# Reshaping an antibody interface on a GYD domain protein

We begin with a designed antibody Fv sitting across a helix and the neighboring strands of its target, a GYD domain-containing protein from Nitrospina sp.

Target: MAKYHILGKFTDQGIKNVKETVKRSERFEEMAKGKGVEITEIMWLLGEHDVFCIAEAENDQTVTALLLQAGSLGFLTTSTSRAFTRDEMEDIVKQMN

Starting design: VH: QVQLVQSGAELKKPGSSVKVSCKASGYTSTKLILNWVKQAPGQGLEWIGRIDINNGKTHYNQDFKDKATLTVDKSTNTAYMELSSLRSEDTAVYYCARSFASSLADWGQGTLVTVSS VL: DIQMTQSPSTLSASVGDRVTITCKASENINNHLSWYQQKPGKAPKLLIYGASLLKTGVPSRFSGSGSGTDFTLTISSLQPDDFATYYCGQQYTKVLTFGQGTKVEVK

Here is the predicted structure of the unmutated complex.
Amino acid sequence: MAKYHILGKFTDQGIKNVKETVKRSERFEEMAKGKGVEITEIMWLLGEHDVFCIAEAENDQTVTALLLQAGSLGFLTTSTSRAFTRDEMEDIVKQMN
Amino acid sequence: QVQLVQSGAELKKPGSSVKVSCKASGYTSTKLILNWVKQAPGQGLEWIGRIDINNGKTHYNQDFKDKATLTVDKSTNTAYMELSSLRSEDTAVYYCARSFASSLADWGQGTLVTVSS
Amino acid sequence: DIQMTQSPSTLSASVGDRVTITCKASENINNHLSWYQQKPGKAPKLLIYGASLLKTGVPSRFSGSGSGTDFTLTISSLQPDDFATYYCGQQYTKVLTFGQGTKVEVK
């Protein structure tokens, strides 16, 4: 399983309706599960970004489909990174020579 | 790769109890939800309940709430299912399985519990 | 609780056949459906999740389709390794439920 680090910013629509943000996150998690993505952490942030989550999925295409579908609802824009665990990074470093 | 290893087979008398363990290994995520599934001989799959290994939060099938008790030892990544007041109808293979999205992605090998007089 | 009804209960087939198994939910479960394969003496194995997503390592002859209440597992060309019992399961609600199973056996 691959891990993904996802940061979100509220759009104008998202912040205007911010009272719904927790309920929207529950719907997002339900959508994610149906798309084959497990959300393992969700937090709201004080700073440049507004939302943080960690996702697990079998591949990039699965996460991309989820994020495009969720983003099309117009509440968040997202920035996503493929994340590596300590054990994965140890294996990657061994390949450097 | 997540592996779920269950405790060995049990032979029990009616009226007694049994505690089955399920140890998760090779897992690096902070989210681990373990489900228990019953399969009586020649029968299908029946969900008993699940437990979040990190906070101990449970959710039970109503049919099993007076039969099964789910607990965890977070320090060893081990879930436990205790079956009480055993009867012949409790004879089954019991599986633990890890939740992933809308699925049970990883399964333990199963634990046969036999209840006979 | 959401009842899951599989059909057929038993299916006789030959190697090379196209096999179709259906699963019907008593209520809308969107796409929160999974398919499992179980061989005698073995734990179930996940094949399909999210109604149509193939689990890594599962042969491409397996496919899933459907949404809402009606779902289908298809094996495009049955192989000797595919004789087994198949279960559908839903995790849309907090109470997981399984179909009764479909045994695929040699004709």
């Amino acid at each position: 399983m691959a891990k993904y680090h996802i940061l979100g910013k509220f759009t104008d629509q998202g912040i205007k309706n911010v009272k719904e943000t927790v309920k929207r996150s529950e719907r997002f998690e339900e959508m994610a599960k149906g798309k084959g993505v497990e959300i393992t952490e969700i937090m709201w942030l004080l700073g440049e970004h507004d939302v943080f989550c960690i996702a697990e999925a079998e591949n990039d295409q699965t996460v991309t489909a989820l994020l495009l579908q969720a983003g099309s609802l117009g509440f968040l824009t997202t920035s996503t990174s493929r994340a590596f665990t300590r054990d994965e990074m140890e294996d990657i470093v061994k390949q450097m020579n | 790769q997540v592996q779920l290893v269950q405790s060995g087979a049990e032979l029990k008398k009616p009226g007694s109890s049994v505690k089955v363990s399920c140890k998760a290994s090779g897992y690096t995520s902070t989210k681990l939800i373990l489900n228990w599934v019953k399969q009586a001989p020649g029968q299908g799959l029946e969900w008993i309940g699940r437990i979040d290994i990190n906070n101990g939060k449970t959710h039970y099938n109503q049919d099993f709430k007076d039969k099964a008790t789910l607990t965890v030892d977070k320090s060893t990544n081990t879930a436990y299912m205790e079956l009480s007041s055993l009867r012949s109808e409790d004879t089954a293979v019991y599986y633990c399985a890890r939740s992933f999205a809308s699925s049970l992605a990883d399964w333990g090998q199963g634990t046969l519990v036999t209840v006979s007089s | 609780d959401i009842q899951m009804t599989q059909s057929p209960s038993t299916l006789s087939a030959s190697v090379g056949d196209r096999v179709t198994i259906t699963c019907k939910a008593s209520e809308n479960i969107n796409n929160h459906l999974s398919w499992y394969q179980q061989k005698p003496g073995k734990a179930p194995k996940l094949l399909i999740y999210g109604a149509s997503l193939l689990k890594t390592g599962v042969p491409s002859r397996f496919s899933g389709s459907g949404s809402g209440t009606d779902f289908t597992l298809t094996i495009s060309s049955l192989q000797p390794d595919d004789f087994a019992t198949y279960y559908c399961g839903q995790q849309y609600t907090k109470v997981l439920t399984f179909g009764q199973g479909t045994k695929v056996e040699v004709k």

The structures here are computed, and every effect on binding is a prediction drawn from them, not a measurement. Numbering runs sequentially along each chain. Binder residues carry VH or VL, and unmarked residues are the target's.

VH faces mainly the acidic strands. VH S29 and VH T30 hydrogen-bond to E56 and E41, VH K31 forms salt bridges with E29 and E38, and VH F100 and VH A101 lie beside E38. VL covers the helix from E30 to K35, while VL Y49, VL K55 and VL T56 gather around E58 in a loop.

Each variant is built on the best design so far, the template, and compared with it.

## 1. VL N31D

First comes VL N31D, probably far looser than the template. In CDR-L1, the asparagine rests on G34 and hydrogen-bonds to its backbone. Aspartate cannot donate that bond, which may matter, but the variant has no reliable pose to inspect. We keep the starting design.

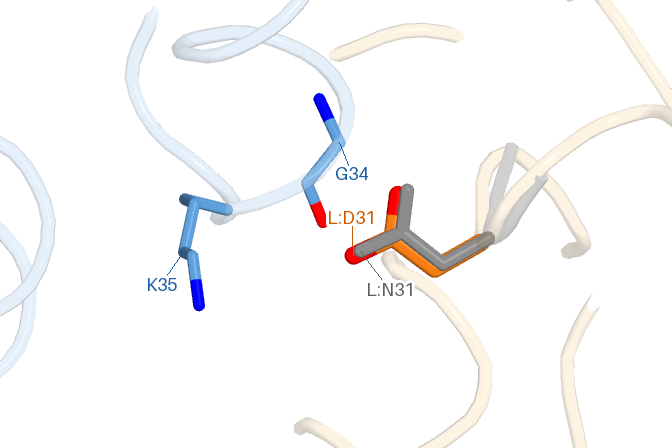
VL N31D laid onto the earlier pose near G34 and K35, with the old side chain gray, the new one orange and target residues blue. Only one of the repeated predictions is pictured each time, with dashes for its possible hydrogen bonds; the discussion ignores those that don't recur across predictions.

## 2. VH A101F, VH S102R and VL Y92F

Introducing VH A101F, VH S102R and VL Y92F sharply lowers predicted affinity. The alanine nestles against K33 and G36, its backbone bonded to E38. The serine grazes the helix, and the tyrosine leans on E30. No dependable pose emerges. Larger CDR-H3 residues may crowd the helix, though we cannot single out one change.

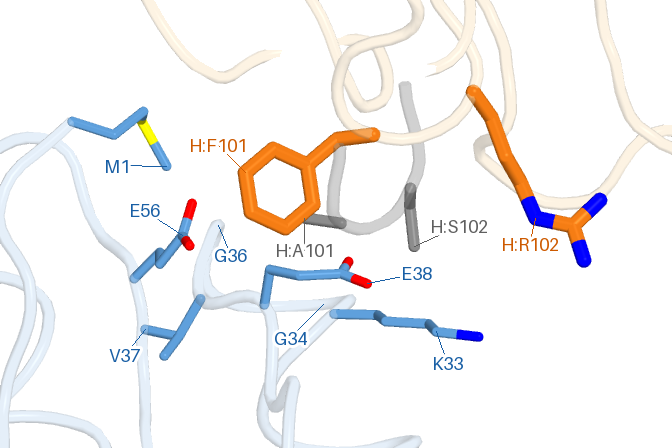
VH A101F and VH S102R, with target residues including K33, G34, G36 and E38.

## 3. VH K31R, VH F100L and VL Y49R

The variant with VH K31R, VH F100L and VL Y49R, set against the template, is a much weaker predicted binder. It alters the lysine paired with E29 and E38, the ring lying on M1, E38 and E56, and the tyrosine bonded to E58. Its placement is uncertain, but adding positive charge near glutamates evidently does not suffice.

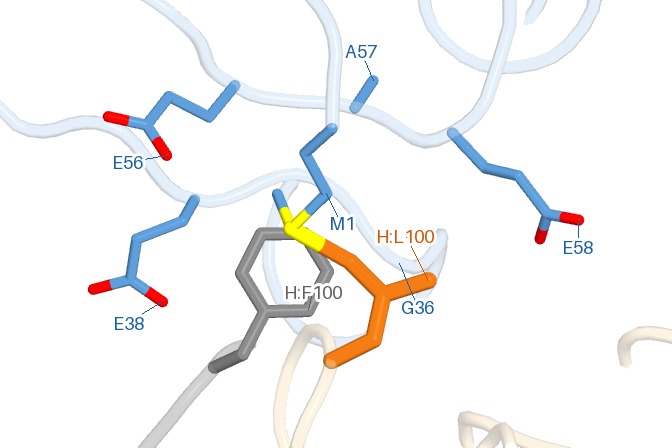
VH F100L, with target residues including M1, E38 and E56.

## 4. VL N31D and VL T56K

With VL N31D and VL T56K, the modeled association seems to improve. The aspartate stays against G34 and trades the backbone hydrogen bond for a salt bridge with K35. In CDR-L2, the lysine keeps its backbone bond to E58 but loses threonine's side-chain bond.

The same aspartate fared badly alone, and these contacts do not explain why the lysine turns that around. This variant becomes the template.

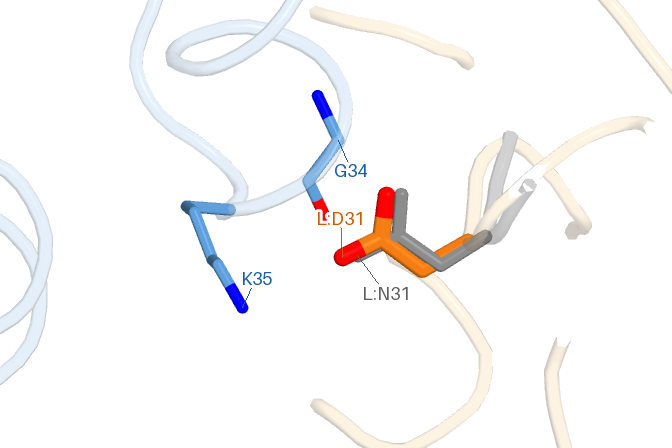
VL N31D beside target G34 and K35.

## 5. VH S102A and VL D31N

If we adopt VH S102A and VL D31N, the template is expected to remain the better binder. The asparagine regains its bond to G34 but gives up the K35 salt bridge, and VL H32 slips off K33. The alanine, like the serine, only brushes the helix. The lost bridge is a plausible cause, though it is not isolated.

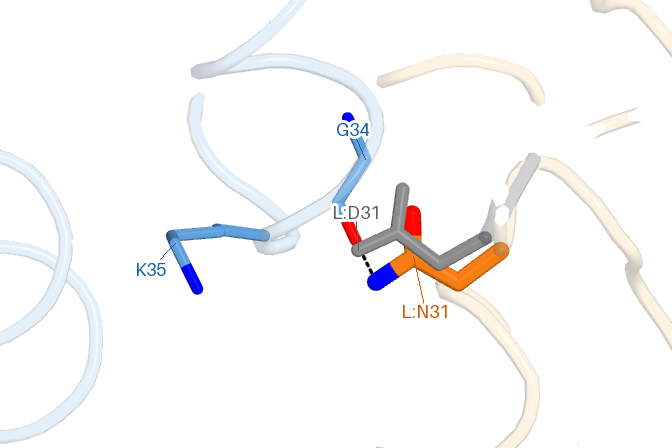
VL D31N beside target G34 and K35.

## 6. VH D52I, VH S102E and VL H32F

The variant carrying VH D52I, VH S102E and VL H32F behaves as a badly compromised binder in the prediction, and it docks differently. The histidine had bonded to the E30 backbone, whereas the phenylalanine lies among E20, K23, R24 and R27. The new glutamate meets K23 but sits near the like charge of E26. VH position 52 makes no lasting contact either way.

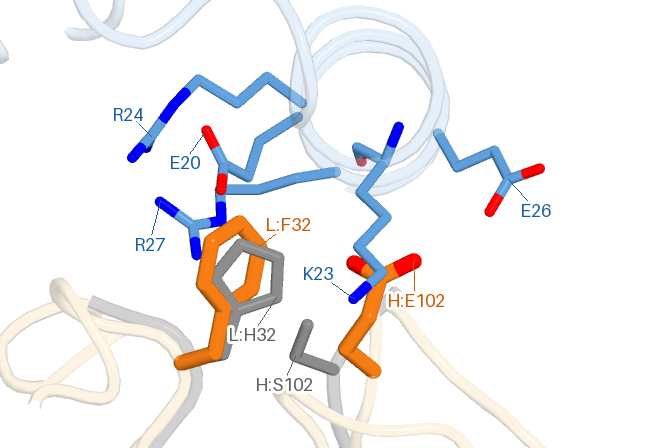
VL H32F and VH S102E near target E20, K23, R24, E26 and R27, with the old binder laid onto the new pose.

## 7. VL H32N

Next is VL H32N, probably far looser than the template. The histidine spreads over E30, K33 and G34 while bonding to the E30 backbone. Asparagine merely skims K33 and G34, and neighboring VL D31 loses its contact with G34. Since this change comes alone, we can infer that a small polar group is a poor substitute for the ring.

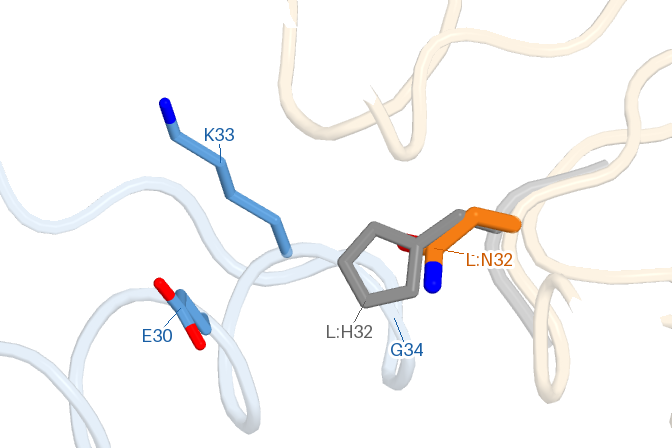
VL H32N against target E30, K33 and G34.

## 8. VH S102P and VL G50D

Introducing VH S102P and VL G50D greatly lowers the expected affinity, leaving no trustworthy pose. Both original residues are small and lightly touch G34. Proline restricts the backbone, while aspartate adds bulk and charge where there was no side chain. Either could upset the close approach to the helix.

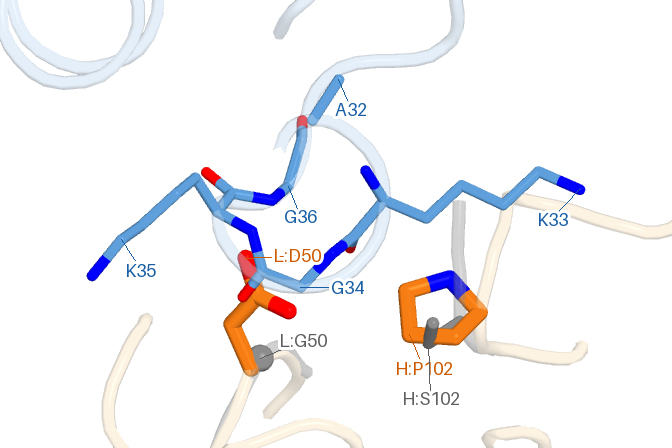
VL G50D and VH S102P laid onto the earlier pose, beside target A32 through G36.

## 9. VH T28Y, VL L53I and VL K56R

The variant with VH T28Y, VL L53I and VL K56R is predicted to bind far more weakly than the template. The tyrosine grazes K3 just as threonine did, and the isoleucine settles against K35. The arginine, however, loses the backbone bond to E58, and VL Y49 lets go of E58 too. That loosened hold is the likeliest explanation.

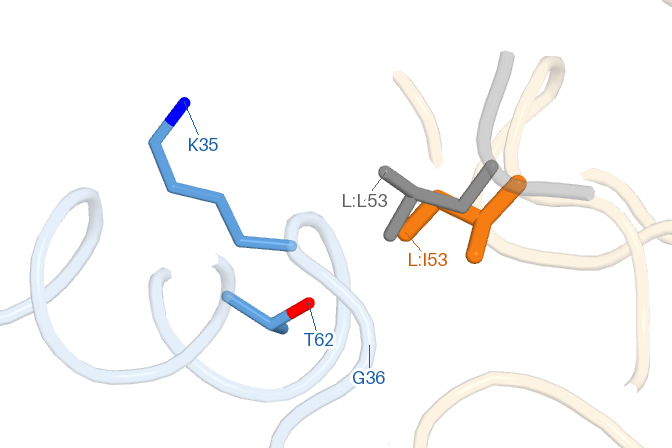
VL L53I near target K35, G36 and T62.

## 10. VH K31R, VL N30D and VL K56T

With VH K31R, VL N30D and VL K56T, the computed association seems to deteriorate severely, and no pose is convincing. Arginine again replaces the lysine that pairs with E29 and E38. The aspartate brings negative charge to a position bordering E30, where repulsion is plausible. The threonine restores the starting residue beside E58. We cannot separate their effects.

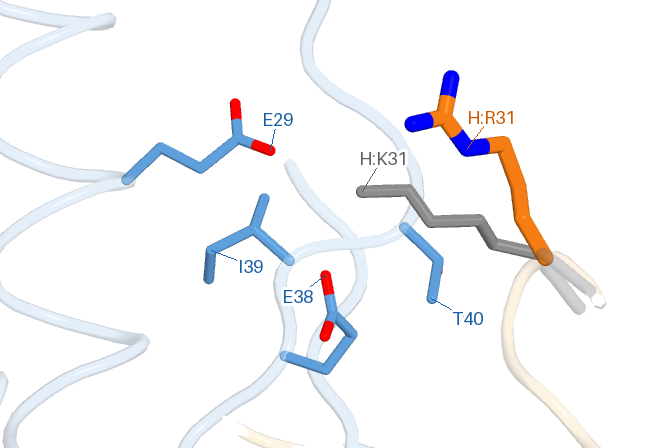
VH K31R laid onto the earlier pose, near target E29, E38, I39 and T40.

## 11. VL N30K, VL K56T and VL V95S

If we adopt VL N30K, VL K56T and VL V95S, the template is expected to be outperformed. Where asparagine only brushed E30, lysine forms a salt bridge, and VL H32 gains a hydrogen bond to that glutamate. The threonine restores the side-chain bond to E58. VL position 95 makes no stable contact before or after.

Better pairing with both glutamates probably helps, although the credit is shared. All three changes enter the template.

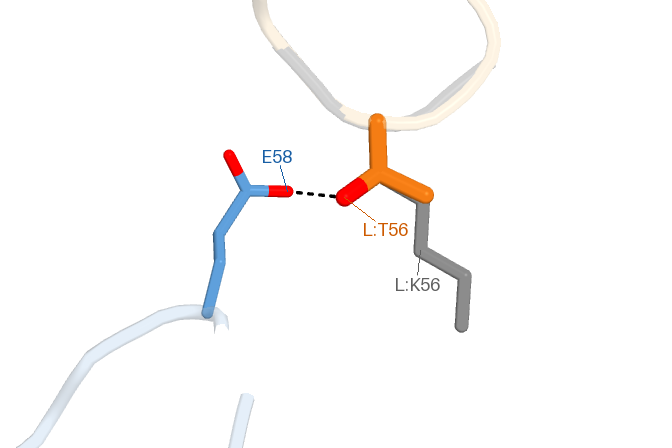
VL K56T beside target E58.

## 12. VH K31N, VL D31Y and VL K55Y

The variant carrying VH K31N, VL D31Y and VL K55Y is modeled as a severely compromised binder, with no credible pose. The original residues form salt bridges with E38, K35 and E58, respectively, and every replacement is neutral. Losing those charge pairs together is a likely reason.

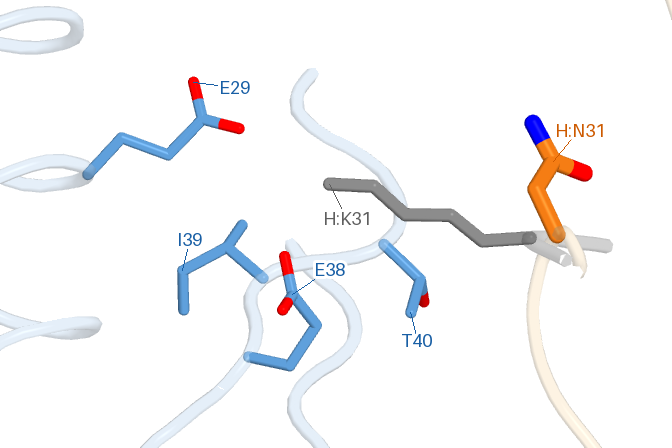
VH K31N laid onto the earlier pose, near target E29, E38, I39 and T40.

## 13. VL Y49F and VL G50A

Now take VL Y49F with VL G50A, probably looser than the template. The framework ring still covers G36 and E58, but without its hydroxyl the hydrogen bond to E58 goes. The alanine presses on K35, the salt bridge from VL D31 disappears, and VL H32 and VH A101 also lose contacts. The missing hydroxyl and the added methyl may both cost something.

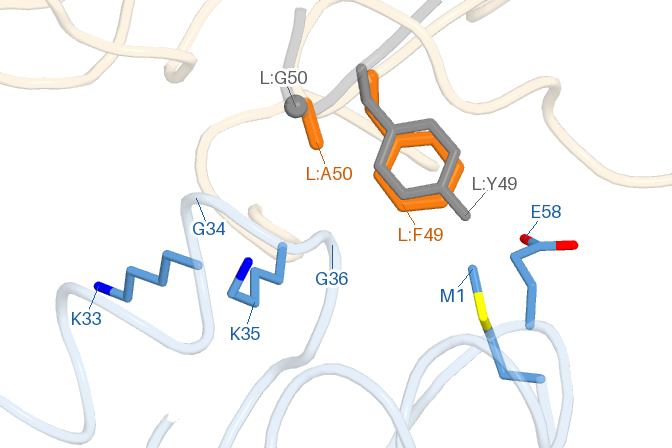
VL Y49F and VL G50A, with target residues including G34, K35, G36 and E58.

## 14. VH A105I

Introducing VH A105I raises predicted affinity. The alanine in CDR-H3 has no persistent target contact, while isoleucine just reaches M1. A hydrophobic side chain suits methionine, but so light a touch hardly explains the gain, and support for the loop is only a possibility. We carry this change forward.

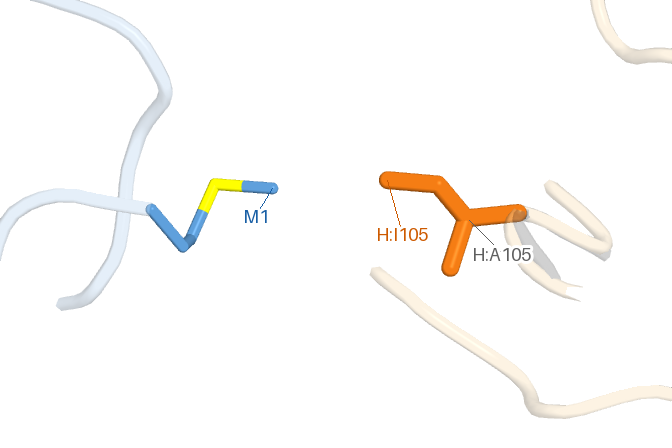
VH A105I near target M1.

## 15. VH F100P

The VH F100P variant, set against the new template, is a far weaker predicted binder and cannot be placed with confidence. Phenylalanine spans M1, E38 and E56. Proline removes that broad surface and constrains the backbone next to VH A101, which bonds to E38. Either effect could account for the loss.

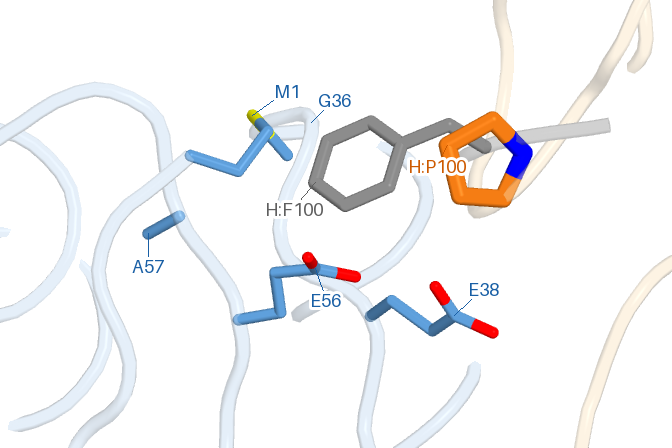
VH F100P, with target residues including M1, E38 and E56.

## 16. VH T30P and VL L53F

With VH T30P and VL L53F, the predicted association seems to hold. Proline rests on T40, which threonine only grazed, and phenylalanine extends leucine's contact with K35 to T62. VL Y49 and VH S102 gain contacts, while VH K31 comes off T40. The extra packing brings no clear benefit, so the template stays.

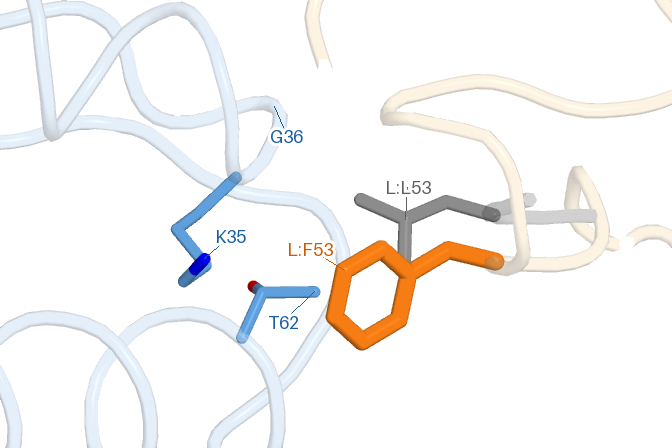
VL L53F near target K35, G36 and T62.

## 17. VH S29L and VL Y49Q

If we adopt VH S29L and VL Y49Q, the template is expected to be much the better binder. Leucine touches E56 but cannot make serine's hydrogen bond. Glutamine loses E58 and scarcely reaches G36, and VH K31 leaves T40. Both changes remove a bond to a glutamate, and both probably contribute.

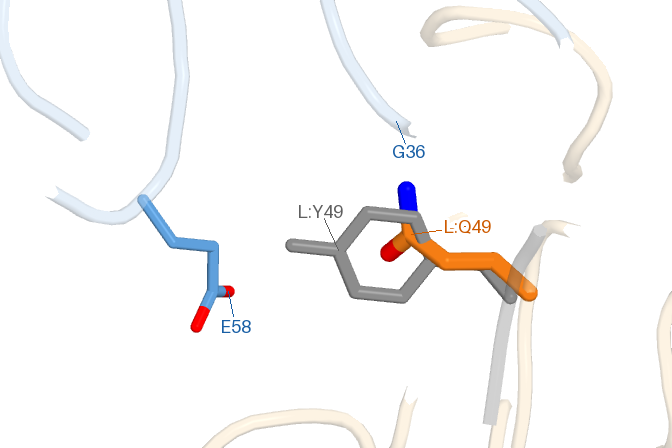
VL Y49Q near target G36 and E58.

## 18. VH S29Y, VL K30L and VL Y92F

The variant carrying VH S29Y, VL K30L and VL Y92F behaves as a heavily compromised binder in the model, and its pose shifts. The new tyrosine bonds to E29, where serine bonded to E56. Leucine lies against E20, with the E30 salt bridge gone, and phenylalanine loses steady contact with the target. Any of these could drive the move.

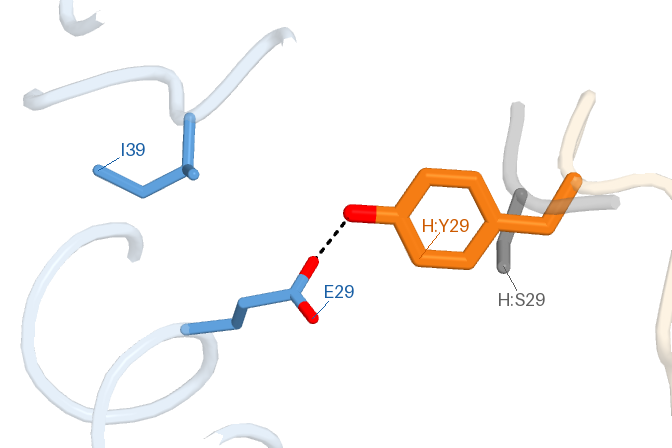
VH S29Y near target E29 and I39, with the old binder laid onto the new pose.

## What this target wants

The best design is variant 14, which is predicted to bind far better than the start and has a confidently modeled interface. It carries VH A105I, VL N30K, VL N31D and VL V95S, with VL T56 restored.

Final design: VH: QVQLVQSGAELKKPGSSVKVSCKASGYTSTKLILNWVKQAPGQGLEWIGRIDINNGKTHYNQDFKDKATLTVDKSTNTAYMELSSLRSEDTAVYYCARSFASSLIDWGQGTLVTVSS VL: DIQMTQSPSTLSASVGDRVTITCKASENIKDHLSWYQQKPGKAPKLLIYGASLLKTGVPSRFSGSGSGTDFTLTISSLQPDDFATYYCGQQYTKSLTFGQGTKVEVK

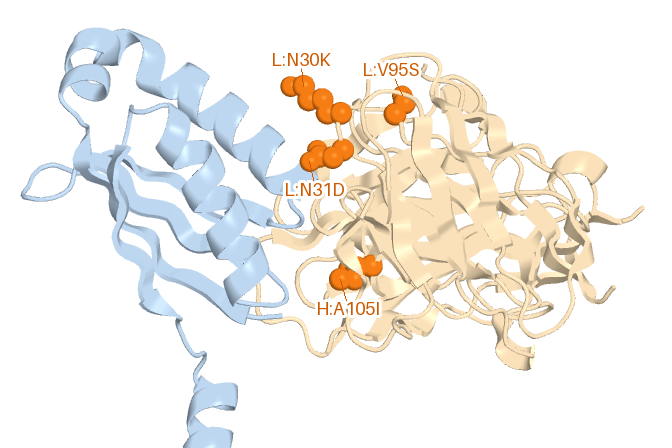
The whole final complex, with the target pale blue, the binder pale orange and side chains that differ from the start as orange spheres.

The predictions favor well-placed charges: VH K31 against E38, VL K30 against E30, VL K55 against E58 and VL D31 against K35. That aspartate depends on its context, since it fares badly alone. The best design also keeps hydroxyl groups for the glutamates, with VH S29 at E56 and both VL Y49 and VL T56 at E58.

Rings supply much of the packing. Single changes support VH F100 over M1, E38 and E56, and VL H32 on the helix, while VL Y92 stays against E30 in every improved design's sequence. Isoleucine is preferred to alanine at VH position 105, near M1.

The predictions also lean toward keeping VH A101, VH S102 and VL G50 small near the end of the helix, though that evidence comes from combined changes. They argue against neutralizing the salt bridges, removing those hydroxyls, or assuming that arginine can stand in for lysine at VH position 31.